The binder covers a largely helical surface of an ASCH domain-containing protein from Caulobacteraceae, together with neighbouring loops and a short stretch of strand. Leucine and tryptophan side chains share this surface with arginines and acidic residues. The binder is an antibody Fv, with heavy-chain (HC) and light-chain (LC) variable domains. All structures and binding effects described here are computed, and none has been measured.

Target sequence: MVAYSFKPSFIPAIDAGTKRQTIRLPRKRHARAGEALQFFTGPRMKPVRIGAAVCVAAREVRLDFRAATVTIEDAMMIDELEDLNAFAIRDGFLPPEHLRATLWPWEYMSRWWLQTHPDHLLFTGVLIDWEETFVPAAREIAA

Starting Fv: VH: QVQLQQWGAGLLKPSETLSLTCGVYGESISDYYWSWVRQPPGKRLEWIGEIYRSGRTDYHPSLKSRVTISLDMSKNQFSLNLTSVTAADTAVYFCAREFGFGFHSLDPWGQGTLVTVSS VL: DIQMTQSPSFVSASVGDRVTITCRASQGKVRRLAWYQQKPGKAPKLVIYAINNLHSGVPSRFSGSGSGTEFTLTISSLQPEDFATYYCQHNHSDYSFGQGTKLEIK

The two are predicted to dock like this:
Amino acid sequence: MVAYSFKPSFIPAIDAGTKRQTIRLPRKRHARAGEALQFFTGPRMKPVRIGAAVCVAAREVRLDFRAATVTIEDAMMIDELEDLNAFAIRDGFLPPEHLRATLWPWEYMSRWWLQTHPDHLLFTGVLIDWEETFVPAAREIAA
Amino acid sequence: QVQLQQWGAGLLKPSETLSLTCGVYGESISDYYWSWVRQPPGKRLEWIGEIYRSGRTDYHPSLKSRVTISLDMSKNQFSLNLTSVTAADTAVYFCAREFGFGFHSLDPWGQGTLVTVSS
Amino acid sequence: DIQMTQSPSFVSASVGDRVTITCRASQGKVRRLAWYQQKPGKAPKLVIYAINNLHSGVPSRFSGSGSGTEFTLTISSLQPEDFATYYCQHNHSDYSFGQGTKLEIK
């Protein structure tokens, strides 16, 4: 069982099933295929449980924001606009409705990423994929 | 809407340094890549280089030894320096924003500055 | 280095005509290509990005297509304001431009 924390801004997309993956820094242990995932938000001392999922895959990923490419396992390269936008949406980067006419999902992801990691035009990490396995936790708002 | 306005000296002597500045209005310079492009009279467009908010640059190999692109975050501006100019550097110089973040499609462009290097 | 060659160099056509401009890369698979319109004394304007995506505010009579080394810009029904020089640009390595195609209206 592996826990992952998310910013509150991602909760709507996780709940809607449009966010189906997360990208994390390399560490000693990430989830493996078949493992249970527990999702949290809020401060480390007072985490709030969002729900649970099952890891479908955990793969090495490379993001290149200068070249606009995503490479998975050094074998699959995503570099077409439609595919980059789909990748960004799966990571939770569907722009707000009022921006969709003028802001690609890939651009939205790129700006957010580089605001969060200012000098990381090239990023190597782990892509954790849960697809449609997310089940929301019981929350204070019943029905 | 983003608007780009550019300025700098338009008449140079051989061996001088070309220096142009582009002001960005309506958006933060830190949100995009920014490029310089030139067009010699009657010739095709020629990409010079680009810069990102981290200060990271990439230059066309034929110009790399003479070109410097810089940012001024406090003024929301970026600049082009091209040293040791010759008549071959006579062109209209444009600044531009990179549209599509990493796709290097250019929109919008500055108004252009004709730089003439006397023979 | 990828060289971009446009054809034809000139097009003379009437209002209402369908016009096709071709851009050919010297090598490789070009997956990102832009088209620009430039009128005399003006900065270029982006028309098409990423091969076939119409830029915002560009009339729907413009379209882009192609793959590999051959790409086209099509104007389905030529208008007087379409008189300009058109440039393609690949967006992979040195970002080189084609030599241009001048579109003249009869």

Numbering is sequential along each chain. Binder residues carry the prefix HC or LC, and residues without a prefix belong to the target. In the starting model, CDR-H3 lies across Leu81, Leu84, Trp104 and Leu114, CDR-H1 meets Arg111, and CDR-H2 faces Arg66, Leu114 and Leu121. The light chain reaches Ala67, Ala68, Asp79 and Glu80, and also borders Leu81 and Trp104. Each variant is built on and compared with the reference, the best design up to that point, which is initially the starting Fv.

With HC Glu27 to Gln applied, binding to the target is predicted to be maintained. Neither the acid nor the amide makes a lasting contact with the target from this CDR-H1 position, which may be why removing the charge matters little. The substitution is not kept.

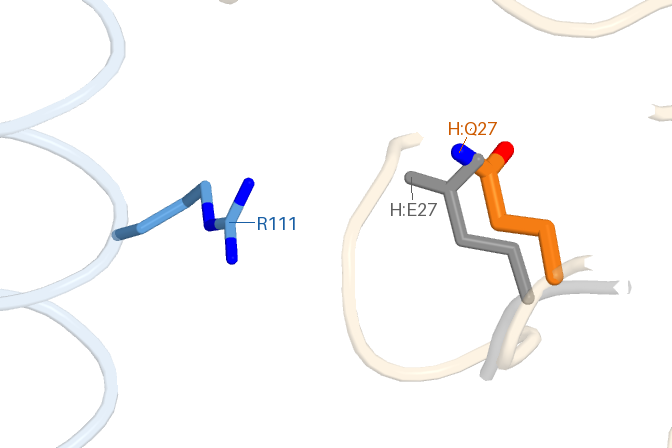
HC Glu27 to Gln is shown with target Arg111, with the old side chain in gray, the new one in orange and the target in blue. These views use one predicted model apiece and draw its polar contacts as dashes; the text counts only contacts that most of the models share.

In the model, HC Phe103 to Ala renders the binder less sticky toward the target. The phenyl ring, in CDR-H3, rests against Ala68, Leu81, Leu84 and Trp104, whereas the alanine variant cannot be placed on the target with confidence. A methyl group is probably too small to cover this nonpolar patch, although there are no reliable new contacts to confirm it. HC Phe103 stays.

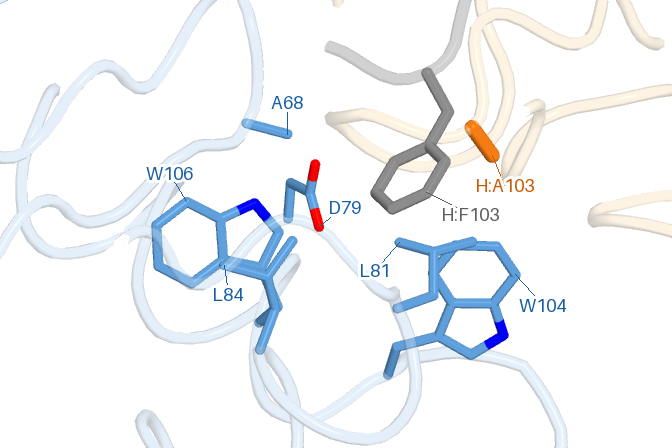
HC Phe103 to Ala is shown with target Ala68, Asp79, Leu81, Leu84, Trp104 and Trp106.

As a result of HC Arg53 to Ser, predicted affinity is neither gained nor lost. The CDR-H2 arginine donates a hydrogen bond to the backbone of Leu114, and the shorter serine has no consistent partner on the target. That bond appears to be worth little, perhaps because holding a long, flexible side chain in place offsets its benefit. The reference is unchanged.

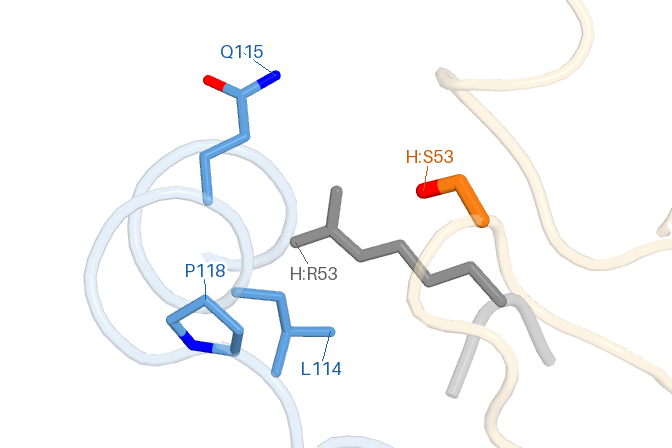
HC Arg53 to Ser is shown with target Leu114, Gln115 and Pro118.

With HC Asp31 to Glu and LC Arg31 to Lys applied together, binding is expected to stay about the same. Both substitutions conserve charge. In CDR-H1, either acid only grazes Arg111. In CDR-L1, the arginine lies against Asp79 and Glu80 and forms a salt bridge with Asp79, while the lysine lies against Asp79 and pairs with both carboxylates. Elsewhere, the backbone hydrogen bond between HC Gly100 and Glu107 disappears. These changes may cancel or may each be minor, and neither substitution is carried forward.

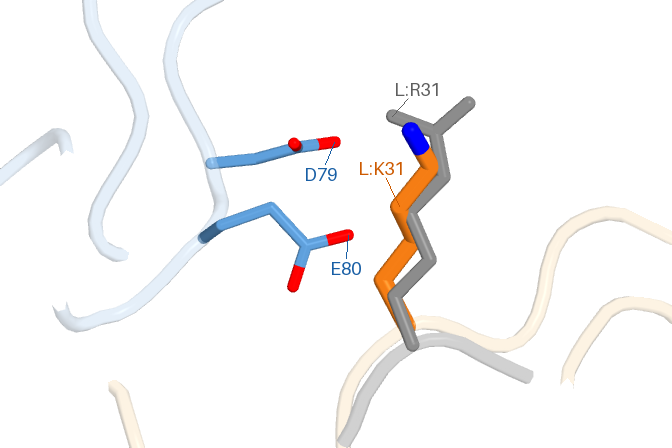
LC Arg31 to Lys is shown with target Asp79 and Glu80.

HC Gly100 to Leu renders the binder stickier toward the target in the prediction. The CDR-H3 glycine offers only a backbone hydrogen bond to Glu107, which gives way to contact between the leucine side chain and both Leu81 and Trp104. HC Phe99 and HC Phe103 cease to rest on Trp104, and LC Arg31 loses its close packing with Asp79 while keeping the salt bridge. Burying an aliphatic group against the target's leucine and indole plausibly outweighs these losses. This variant becomes the reference.

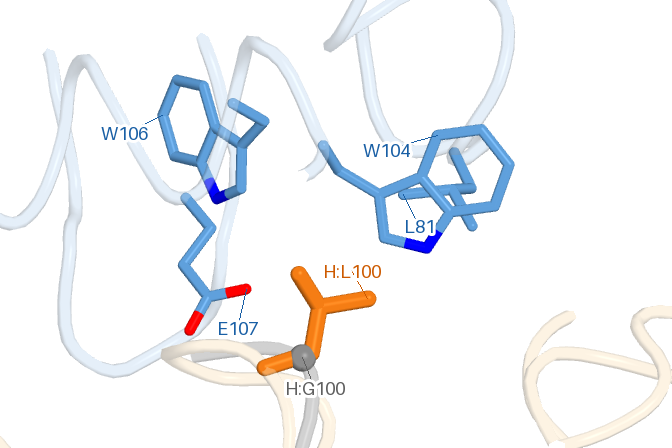
HC Gly100 to Leu is shown with target Leu81, Trp104, Trp106 and Glu107.

As a result of LC Tyr49 to Ala, computed affinity falls. Although it is a framework residue, the tyrosine lies against Leu81 and Trp104 in the reference and forms a hydrogen bond with Trp104. Alanine keeps none of these interactions. HC Leu100 also loses contact with Leu81, and HC Arg53 its bond to the Leu114 backbone. The ring therefore seems both to cover the hydrophobic patch and to support CDR-H3 against it. LC Tyr49 is retained.

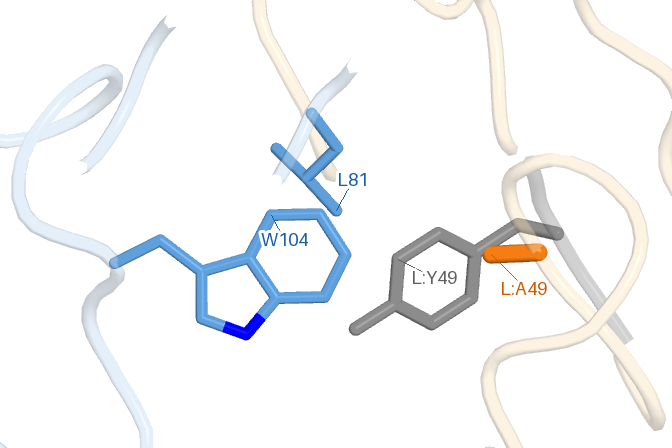
LC Tyr49 to Ala is shown with target Leu81 and Trp104.

With HC Phe103 to Leu applied, binding is predicted to be reduced. In the reference, the phenylalanine contacts Ala68, Leu81 and Leu84, but the leucine variant yields no dependable bound arrangement from which to read new contacts. Since both alanine and leucine fall short, nonpolar character alone appears insufficient, and the size or flat shape of the ring may be what suits this site. The reference stands.

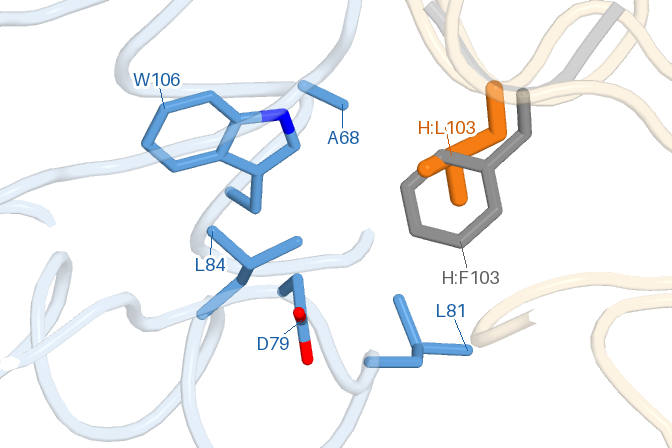
HC Phe103 to Leu is shown with target Ala68, Asp79, Leu81, Leu84 and Trp106.

HC Ser105 to Ala leaves the modelled binder no more or less sticky toward the target. The position belongs to CDR-H3, yet neither residue engages the target persistently. The hydroxyl seems dispensable and its removal brings no evident advantage, so the reference keeps serine.

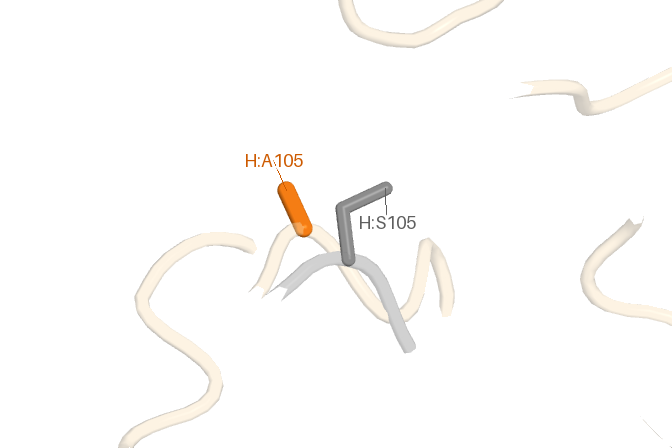
HC Ser105 to Ala is shown with no target residue near enough to be drawn.

As a result of HC Ile29 to Val and HC Ser54 to Lys together, affinity is expected neither to rise nor to fall. The CDR-H1 position has no stable target contact as either isoleucine or valine. In CDR-H2, the serine brushes Pro118 and Asp119, and the lysine finds no steady partner despite the nearby carboxylate. LC Arg31 regains its packing with Asp79, while HC Arg53 loses its bond to the Leu114 backbone. Placing an opposite charge near an acid does not by itself ensure a salt bridge. Neither substitution is kept.

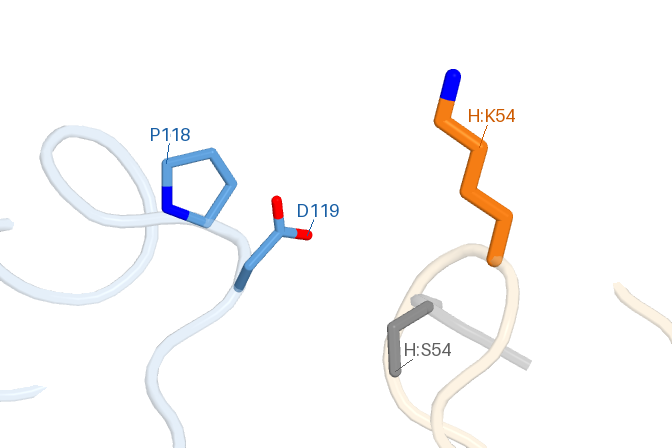
HC Ser54 to Lys is shown with target Pro118 and Asp119.

With HC Asp58 to Ser applied, computed binding is maintained. The CDR-H2 aspartate sits against Arg66 and forms a salt bridge with it, whereas serine makes only glancing contact. HC Glu50 also pairs with Arg66, which may make the aspartate redundant. The reference does not change.

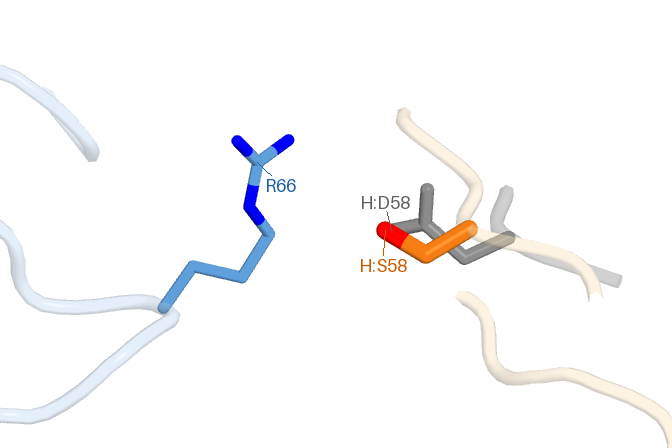
HC Asp58 to Ser is shown with target Arg66.

In the model, HC Tyr32 to His makes the binder hold the target neither more nor less tightly. The CDR-H1 tyrosine lies along Arg111 and forms a hydrogen bond with it, while the smaller histidine only skims Glu107 and Arg111. Packing between LC Arg31 and Asp79 returns. Either the tyrosine's interactions contribute little or their loss is compensated, and the contacts do not settle which. HC Tyr32 remains.

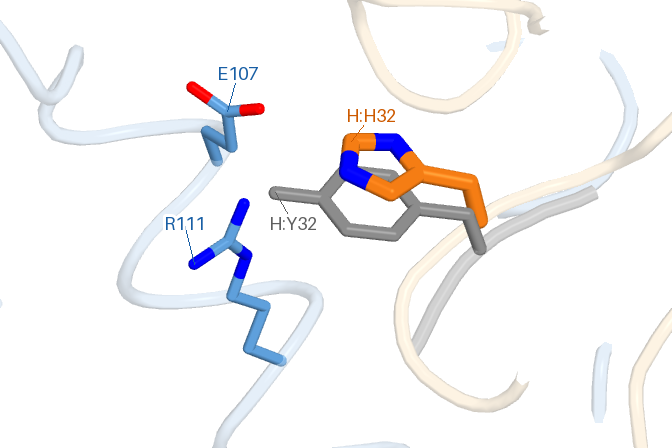
HC Tyr32 to His is shown with target Glu107 and Arg111.

As a result of HC Leu100 to Ile, predicted affinity declines. Leucine fits against Leu81 and Trp104, but its isomer scarcely reaches Trp104, and HC Tyr32 no longer lies against Arg111. Isoleucine branches at the beta carbon, closer to the backbone, and probably presents its bulk in a less useful place. Together with the glycine comparison, this suggests that the position benefits from a nonpolar side chain of a particular shape. Leucine is retained.

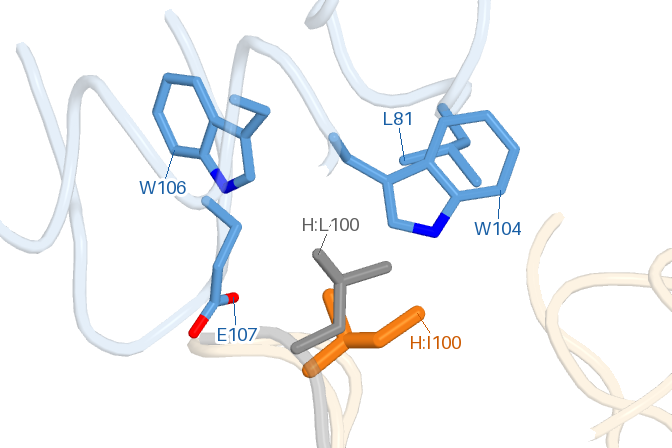
HC Leu100 to Ile is shown with target Leu81, Trp104, Trp106 and Glu107.

With HC Tyr33 to Phe and LC Arg31 to Lys applied together, binding is predicted to be enhanced. In CDR-H1, the tyrosine's hydrogen bond to the Phe65 backbone is replaced by packing of the phenyl ring against Arg66 and Leu121, perhaps because the ring can settle differently without its hydroxyl. In CDR-L1, lysine preserves the arginine's salt bridge with Asp79 and adds close contact with Asp79 and Glu80. The same lysine appeared earlier in a neutral pair, but with another partner and on another reference, so the gain cannot be assigned to either substitution alone. Both enter the new reference.

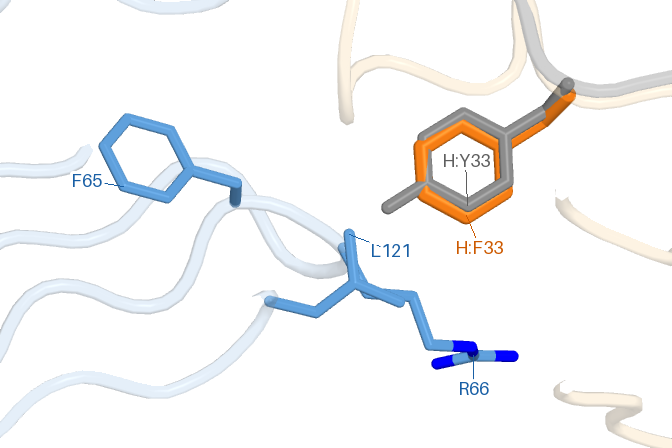
HC Tyr33 to Phe is shown with target Phe65, Arg66 and Leu121.

HC Phe101 to Tyr is expected to leave the binder about as sticky as the reference. Both CDR-H3 residues form a backbone hydrogen bond to Trp106 and lie against Ser110 and Leu114. Tyrosine extends the contact to Glu107 and Arg111, while HC Ser54 loses its packing with Asp119. The wider footprint may be offset by that loss or by the cost of removing water from the hydroxyl. The substitution is not carried forward.

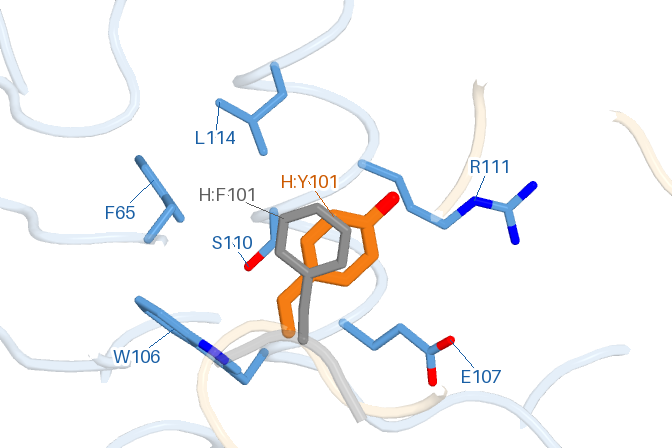
HC Phe101 to Tyr is shown with target Phe65, Trp106, Glu107, Ser110, Arg111 and Leu114.

As a result of HC Arg56 to Asp, predicted affinity is gained. The CDR-H2 arginine holds a positive charge close to that of Arg66. Aspartate removes this opposition and rests against Leu121, without forming its own salt bridge to Arg66, so relief of repulsion is a likely explanation. Other contacts shift as well. HC Asp31 gains a backbone hydrogen bond to Arg111 and LC Lys31 a salt bridge with Glu80, while HC Tyr32 loses its hydrogen bond to Arg111 and HC Asp58 its packing and salt bridge with Arg66. This variant becomes the reference.

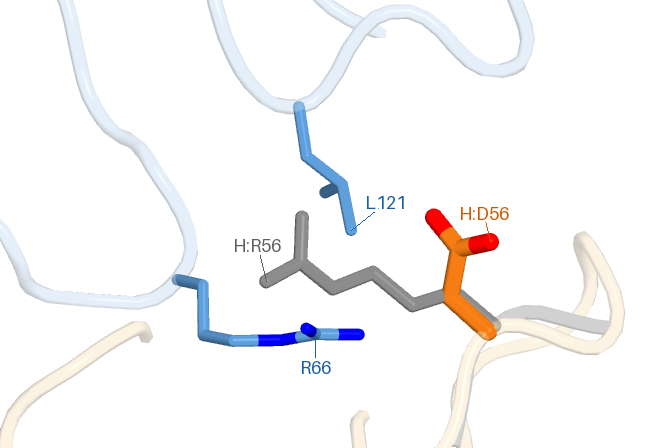
HC Arg56 to Asp is shown with target Arg66 and Leu121.

The best design overall combines HC Tyr33 to Phe, HC Arg56 to Asp, HC Gly100 to Leu and LC Arg31 to Lys. It is predicted to bind far better than the starting Fv, and its interface is modelled with moderate confidence.

Final Fv: VH: QVQLQQWGAGLLKPSETLSLTCGVYGESISDYFWSWVRQPPGKRLEWIGEIYRSGDTDYHPSLKSRVTISLDMSKNQFSLNLTSVTAADTAVYFCAREFLFGFHSLDPWGQGTLVTVSS VL: DIQMTQSPSFVSASVGDRVTITCRASQGKVKRLAWYQQKPGKAPKLVIYAINNLHSGVPSRFSGSGSGTEFTLTISSLQPEDFATYYCQHNHSDYSFGQGTKLEIK

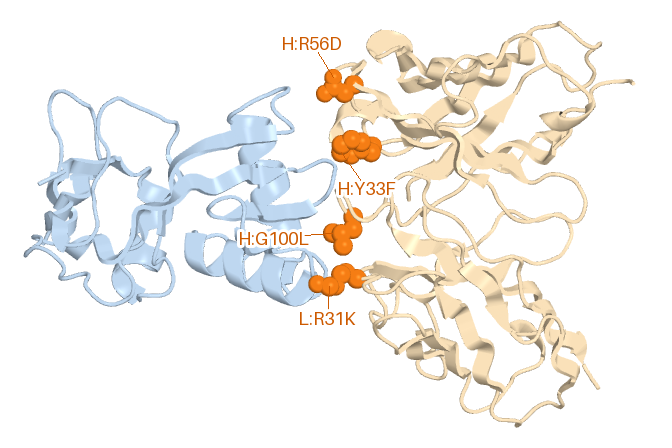
The whole final complex is shown with the target in pale blue, the binder in pale orange and the side chains that differ from the start as orange spheres.

The predictions favor a binder that covers the hydrophobic patch around Leu81, Leu84 and Trp104 with closely fitting side chains. These are an aromatic ring at HC 103, leucine at HC 100 and the framework tyrosine at LC 49. Near Arg66 and Leu121, they favor aspartate over arginine at HC 56. Phenylalanine at HC 33 is favored jointly with lysine at LC 31, which faces Asp79 and Glu80, and either phenylalanine or tyrosine serves at HC 101 against Leu114. The salt bridge from HC Glu50 to Arg66 and the hydrogen bonds from LC Arg32 to the backbones of Ala67, Ala68 and Asp79 are present in both the starting and final models, although no variant tests them.

The polar contacts of HC Tyr32, HC Arg53 and HC Asp58 can each be given up with little predicted effect, and the substitutions tried at positions without steady target contact bring no gain. The changes to avoid, according to the predictions, are replacing the ring at HC 103 or LC 49 with a smaller aliphatic group, using glycine or isoleucine at HC 100, and placing a positive charge at HC 56 beside Arg66.